# Designing a minibinder for amino-acid acetyltransferase

The target is amino-acid acetyltransferase from Pseudomonadota.

Target sequence: MLGEIERRLEEQRAGRMLPFTVLDEEGVPAGMTTYMNIDAKSPRVEIGSTWYARRVQRTALNTQCKRLLLEHAFEVLGCIAVEFRTSSFNRASRQAIERIGAKPDGILRNHSRHSNGTLRDTCVYSILESEWPGVRVQLDAMLGKHAQ

Starting binder, the first template: SVYLDLNRPGAIRNFSIEQLEFTIKEAKKVIEEMEEDGSEEAEENLDYMKDFLEILKEVLKEKKEEEARQ

Co-folded model of the target and the binder:
């Protein structure tokens, strides 16, 4: 435990990881999400280490967060790609990632272990800078949906 | 609208004492939810949320001291 805490602090100090607290429009904490695997040379980032409270899980909050993080990554940081990673067995996460327009880069077989010790395959997806304008339109449509 | 805060004093420095007190109460509830969740995602983020709670407390203390000097 102590070594993991120090490793995370080193990652943050080295600029390889940047966690965000998600606050709703009233300023109430609703979750966490993170730029991780930050590579300033490319540049590129991963969006991951995401958790949302139950009260916001059936709201547009996750989509709003993705919209903000992707816009900043592509339009301010000039990223050539943004990555998403999830377990190969996490169907809901894979579907959510694909729904916003990310495309699979590959599967890292026996990449890590789940917390229970079983082996984990990691699916890697990305959105490319050339795709961002279309993804932005899709995200804005999802956020501005109009039932009449 | 939603806010993304960097786990550093930023937008919350503009909160009133009442807002900070409310936000602290809600952050404690979120921490309890994360502790009960037990998922890898909750475990990965628990320390960051606790750090955010401590920042909130520090900002609240500073605002109360500032108000008391007036």
């Amino acid at each position: 435990m102590l070594g993991e805490i120090e490793r995370r602090l080193e990652e943050q100090r080295a600029g390889r990881m940047l966690p965000f607290t998600v606050l709703d429009e009233e300023g109430v904490p609703a979750g966490m999400t993170t730029y991780m695997n930050i590579d300033a040379k490319s540049p590129r980032v991963e969006i991951g280490s995401t958790w949302y409270a139950r009260r916001v899980q059936r709201t547009a909050l996750n989509t709003q967060c993705k919209r903000l993080l992707l816009e900043h990554a592509f339009e301010v940081l000039g990223c050539i790609a943004v990555e998403f990673r999830t377990s190969s067995f996490n169907r809901a996460s894979r579907q959510a990632i694909e729904r916003i327009g990310a495309k699979p880069d590959g599967i890292l077989r026996n990449h890590s272990r789940h917390s229970n010790g079983t082996l984990r395959d990691t699916c890697v997806y990305s959105i490319l800078e050339s795709e961002w304008p279309g993804v932005r339109v899709q995200l804005d449509a999802m956020l501005g949906k109009h039932a009449q | 609208s939603v806010y993304l805060d960097l786990n550093r004093p930023g937008a919350i420095r503009n909160f009133s004492i009442e807002q900070l007190e409310f936000t602290i109460k809600e952050a404690k509830k979120v921490i309890e939810e994360m502790e009960e969740d037990g998922s890898e995602e909750a475990e990965e983020n628990l320390d960051y949320m606790k750090d955010f709670l401590e920042i909130l407390k520090e900002v609240l203390k500073e605002k109360k001291e500032e108000e008391a000097r007036q």

All structures and effects here come from computed predictions, not from measurement.

## 1. D37N

Within the binder, the D37N change decreases its predicted affinity for the target. D37, in the binder's first helix, hydrogen-bonds to target W51. With asparagine there, the binder cannot be placed reliably on the target. The two side chains are almost the same size, so the charged carboxylate may matter as the stronger hydrogen-bond acceptor. The template keeps D37.

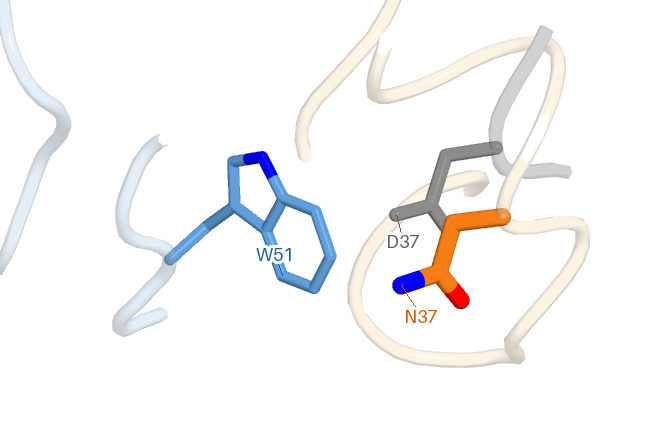
D37N beside target W51, with the old side chain in gray, the new one in orange and the target in blue. These views use one predicted model apiece and draw its polar contacts as dashes; only those that persist from model to model count as bonds in the text.

## 2. Y3E

The Y3E variant is predicted to bind the target about as well as the template. Y3, in the binder's strand, forms a backbone hydrogen bond with target L23 and rests against L23 and E25. Glutamate gives up the packing but retains the bond, suggesting that the backbone does most of the work here. The change is not adopted.

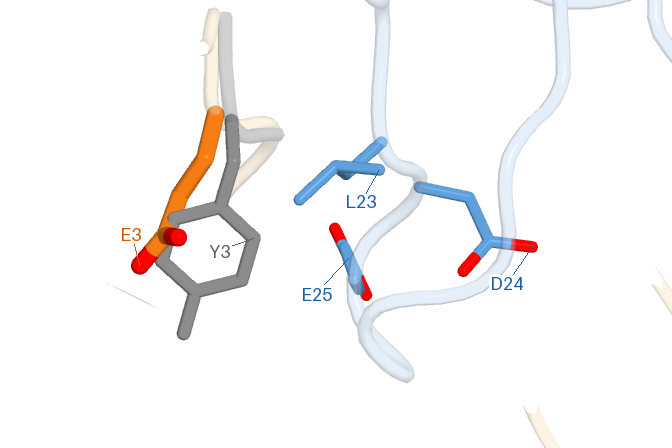
Y3E with target L23, D24 and E25.

## 3. E41G

Computed binding strength for the E41G variant seems higher than for the template. In the binder's second helix, E41 lies against target W51, whereas glycine only grazes T50 and W51. Glycine usually destabilizes a helix, but removing a long, charged side chain from beside the indole ring may outweigh that cost. This design becomes the template.

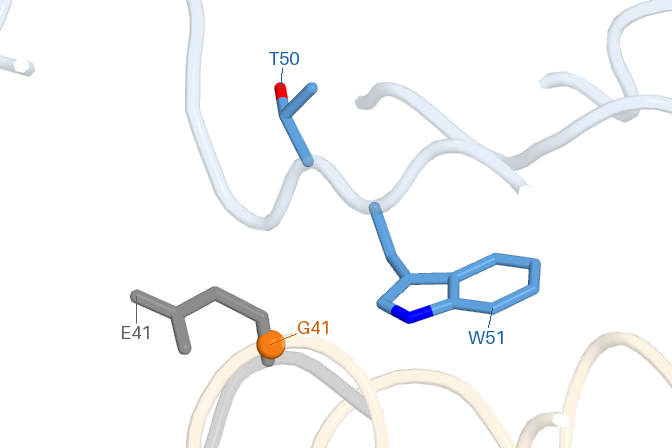
E41G with target T50 and W51.

## 4. E33D

The E33D change sharply decreases the binder's predicted affinity. From the first helix, E33 packs against target W51 and A53, hydrogen-bonds to the backbone of R54 and forms a salt bridge with that arginine. The aspartate design yields no trustworthy arrangement of the complex. Aspartate keeps the charge but is one methylene shorter, so reach appears to matter. E33 stays.

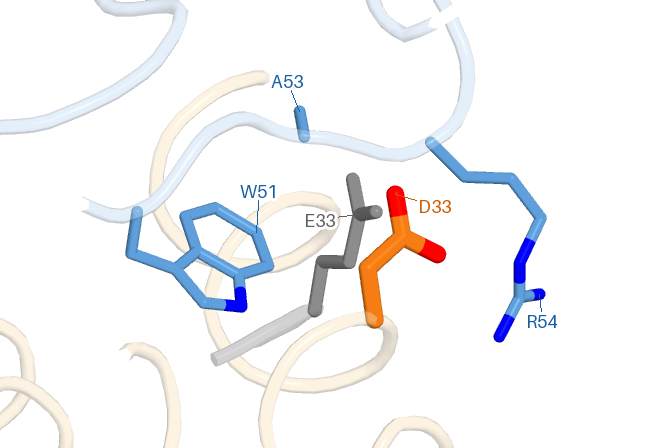
E33D with target W51, A53 and R54.

## 5. A42D

The A42D variant is expected to bind the target far worse. A42, in the binder's second helix, sets its methyl group against target W51, and with aspartate the binding mode becomes uncertain. A likely reason is the cost of stripping water from a carboxylate to press it against a largely nonpolar ring. The template is unchanged.

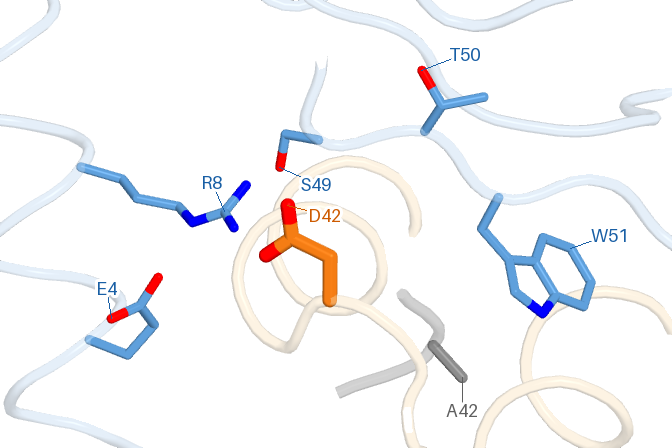
A42D laid onto the template's pose, with target E4, R8, S49, T50 and W51.

## 6. D5V

Modelled binding strength for the D5V variant is higher than for the template. Either residue at this binder strand position makes a backbone hydrogen bond with target T21, but valine also packs against L23. Elsewhere, binder N45 gains contact with target W51, while binder M49 loses target P29. Valine probably helps by favoring strand geometry and giving the leucine a nonpolar neighbor. D5V is carried forward.

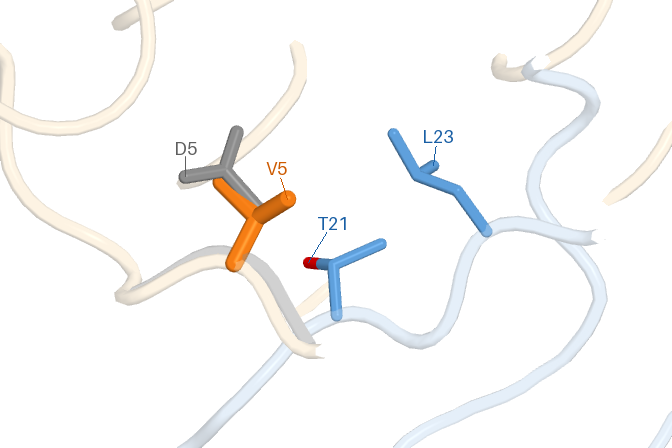
D5V with target T21 and L23.

## 7. A42L

The A42L change leaves the binder's predicted affinity essentially unaltered. Leucine sits against target W51, as alanine does. Other contacts shift both ways: binder Y48, for example, gains a hydrogen bond to the backbone of target P19, while binder N45 leaves W51. Together with A42D, this suggests that position 42 tolerates nonpolar bulk much better than negative charge. The template keeps alanine.

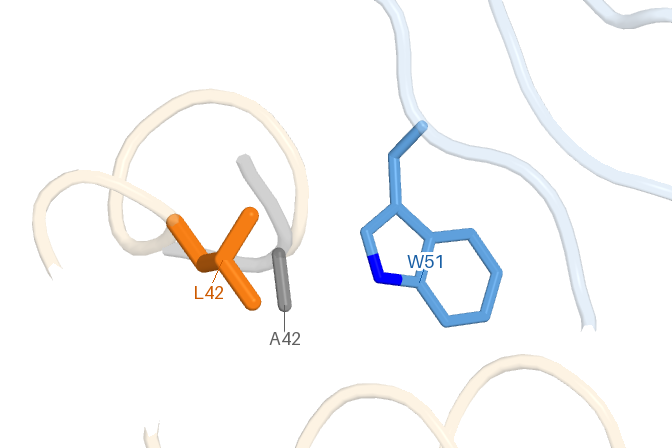
A42L with target W51.

## 8. N7D

The N7D variant is predicted to bind the target much worse. N7, in the loop after the binder's strand, hydrogen-bonds to target T21. Aspartate loses that bond and only brushes target R8. Its side chain cannot donate a hydrogen bond, and its charge may be poorly accommodated here. A new bond from binder E44 to target S49 apparently does not compensate, and the design is set aside.

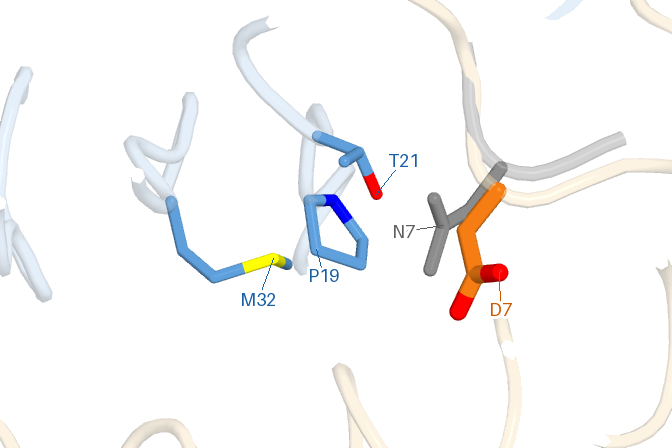
N7D with target P19, T21 and M32.

## 9. D37Y

Computed binding strength for the D37Y variant is far lower than for the template. Tyrosine forfeits the hydrogen bond to target W51 and makes only glancing contact with R54. Binder A42 also loses W51, and binder N45 loses its bond to the backbone of target S49. As with D37N, the inference is that a compact, charged acceptor suits this position. D37 stays.

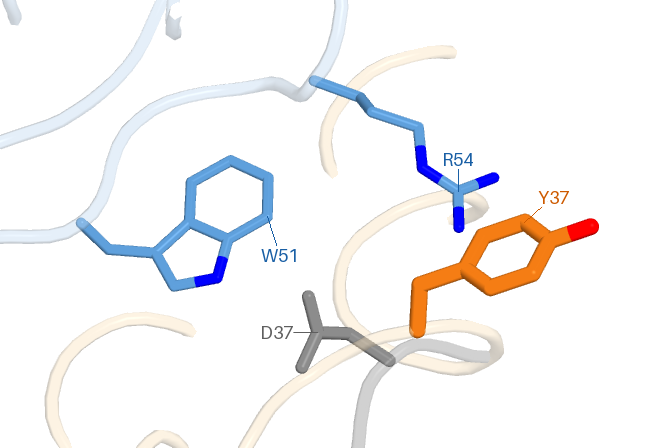
D37Y with target W51 and R54.

## 10. V30W

Within the binder, the V30W change greatly decreases predicted affinity. V30, in the first helix, packs against target P29 and W51. Tryptophan keeps both and adds A30 and G31, but binder L4, E33 and E40 lose contacts with target C65, A53 and H114, respectively. The large ring may nudge the binder out of its best fit, so more local contact need not mean a better interface. Valine is retained.

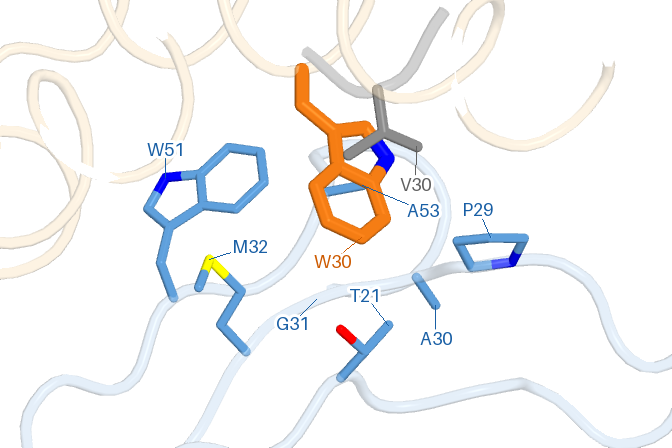
V30W with target residues including P29, A30, G31 and W51.

## 11. E33N

The E33N variant is modelled as binding the target far worse. In the current template, binder E33 touches target W51 and A53 and hydrogen-bonds to the R54 backbone. Asparagine holds no consistent contact with the target, and binder E40 loses its bond to target H114. Like aspartate, asparagine is probably too short, and it also lacks the charge. The template stands.

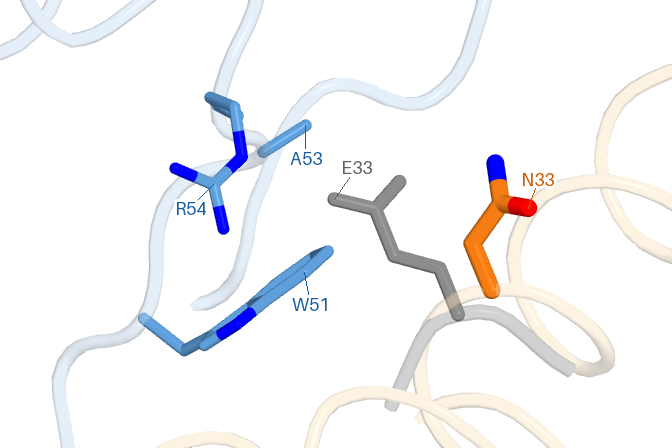
E33N with target W51, A53 and R54.

## 12. E33K

Predicted binding strength for the E33K variant falls far below that of the template. Whereas glutamate engages target W51, A53 and R54, lysine leaves the binder without a dependable placement. Lysine is long, but its side chain cannot accept the backbone hydrogen bond and may repel R54. Position 33 seems to need both reach and an acidic tip, so glutamate remains.

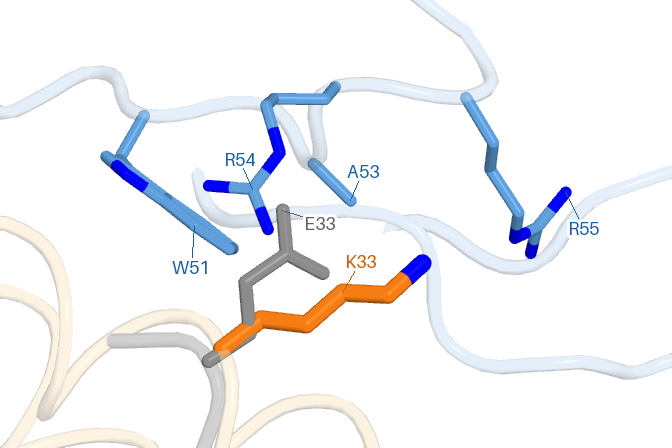
E33K laid onto the template's pose, with target W51, A53, R54 and R55.

## 13. N7L

The N7L change increases the binder's predicted affinity for the target. This loop position trades its hydrogen bond with target T21 for packing against P19. In addition, binder T23 bonds to the backbone of target G27 and binder M49 regains P29, although binder N45 loses W51. Considered alongside N7D, the result suggests that the surface around the proline prefers a nonpolar partner to a charged one. N7L joins the template.

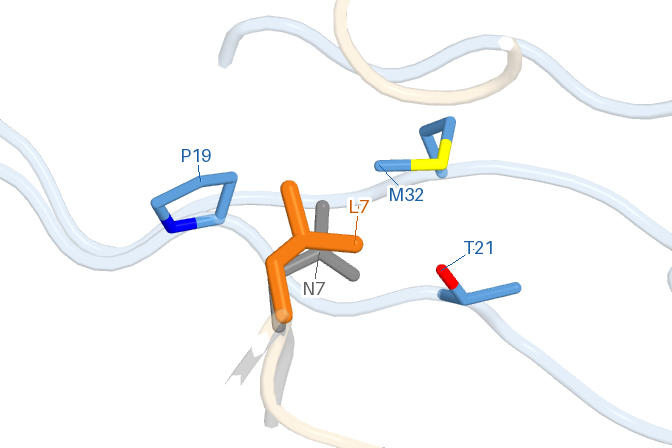
N7L with target P19, T21 and M32.

## 14. L6P

The L6P variant is predicted to bind the target better. L6, just past the binder's strand, contacts target L18 and F20, while proline keeps only F20. The contacts therefore do not explain the gain. One possibility is that proline's restricted backbone holds the loop close to its bound shape. This design becomes the template.

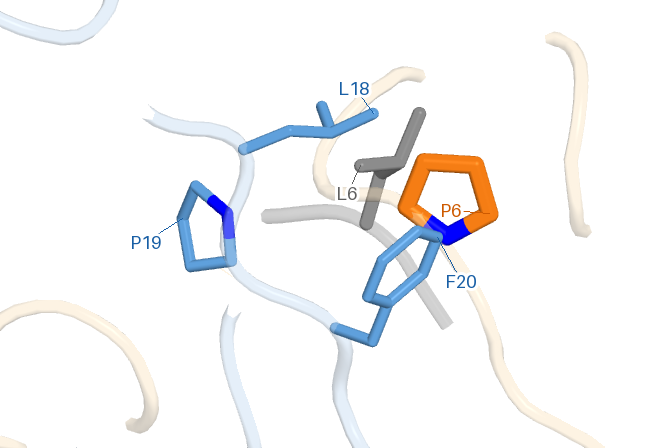
L6P with target L18, P19 and F20.

## 15. V2I

Computed binding strength for the V2I variant seems level with the template. Near the binder's N-terminus, V2 rests on the target's helical residues L61 and Q64. Isoleucine, one carbon larger, also reaches C65 and L68. Binder L4 already touches both, which may be why the extra packing adds little. The template keeps valine.

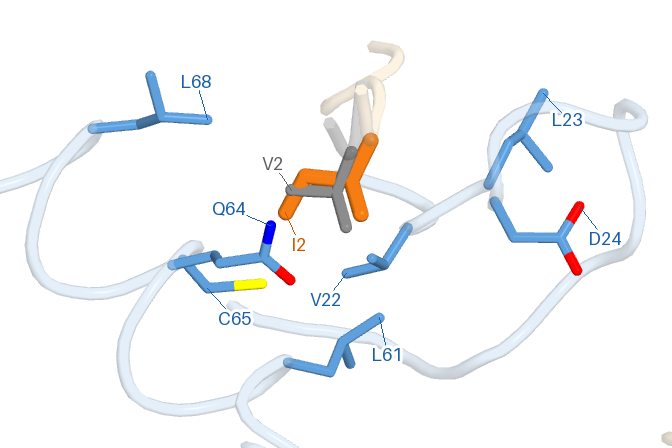
V2I with target residues including L61, Q64, C65 and L68.

## 16. E26H

The E26H change does not appreciably alter the binder's predicted affinity. E26, in the first helix, lies against target V28, and histidine extends that contact to P29. Among other shifts, binder T23 loses its bond to target G27 and binder M49 loses P29. Gains and losses may cancel, and negative charge appears dispensable here. The change is not kept.

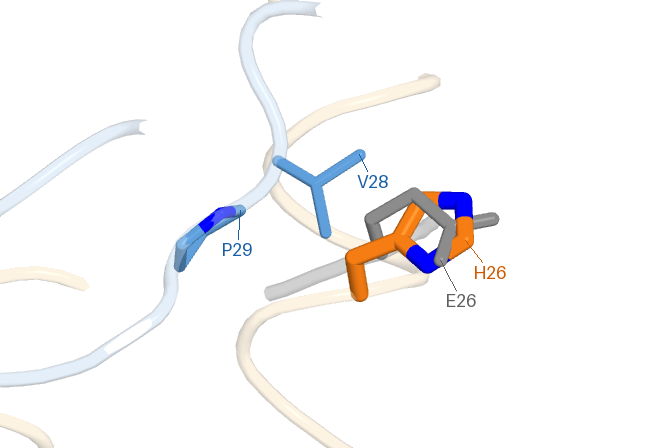
E26H with target V28 and P29.

## What this target wants from a binder

The best design carries E41G, D5V, N7L and L6P. It is predicted to bind far better than the starting binder, and its interface is modelled with confidence.

Final sequence: SVYLVPLRPGAIRNFSIEQLEFTIKEAKKVIEEMEEDGSEGAEENLDYMKDFLEILKEVLKEKKEEEARQ

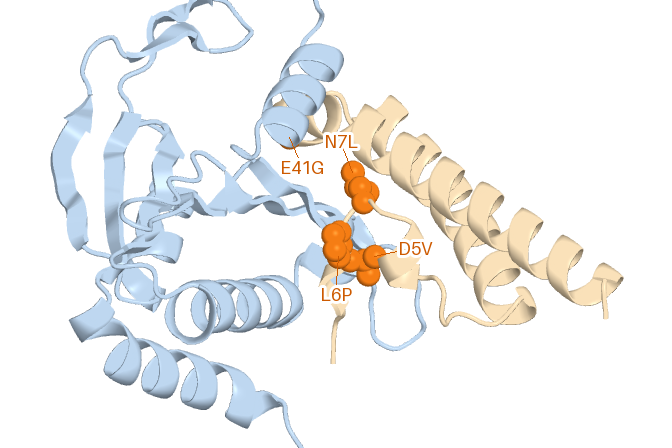
The final complex, with the target in pale blue, the binder in pale orange and side chains that differ from the start as orange spheres.

The predictions favor a binder strand whose backbone, at positions 3 and 5, pairs with target L23 and T21. Nonpolar residues suit this strand and the following loop: binder L4 against target F20, V22, C65, L68 and L69, valine at 5 against L23, proline at 6 against F20, and leucine at 7 against P19. Binder Y48, M49 and F52 add hydrophobic packing on the target's strands, although these positions are untested.

Around target W51, the predictions are particularly demanding. They favor glutamate at binder position 33 to reach the target R54 backbone, aspartate at 37 to hydrogen-bond to W51, a compact valine at 30, glycine over glutamate at 41, and a nonpolar residue at 42.

The predictions argue against shortening binder E33 or reversing its charge, replacing D37 with an amide or an aromatic ring, putting tryptophan at 30, or introducing aspartate at 7 or 42. Binder positions 2, 3 and 26 look more forgiving, each accepting the one substitution tried with little change in predicted binding.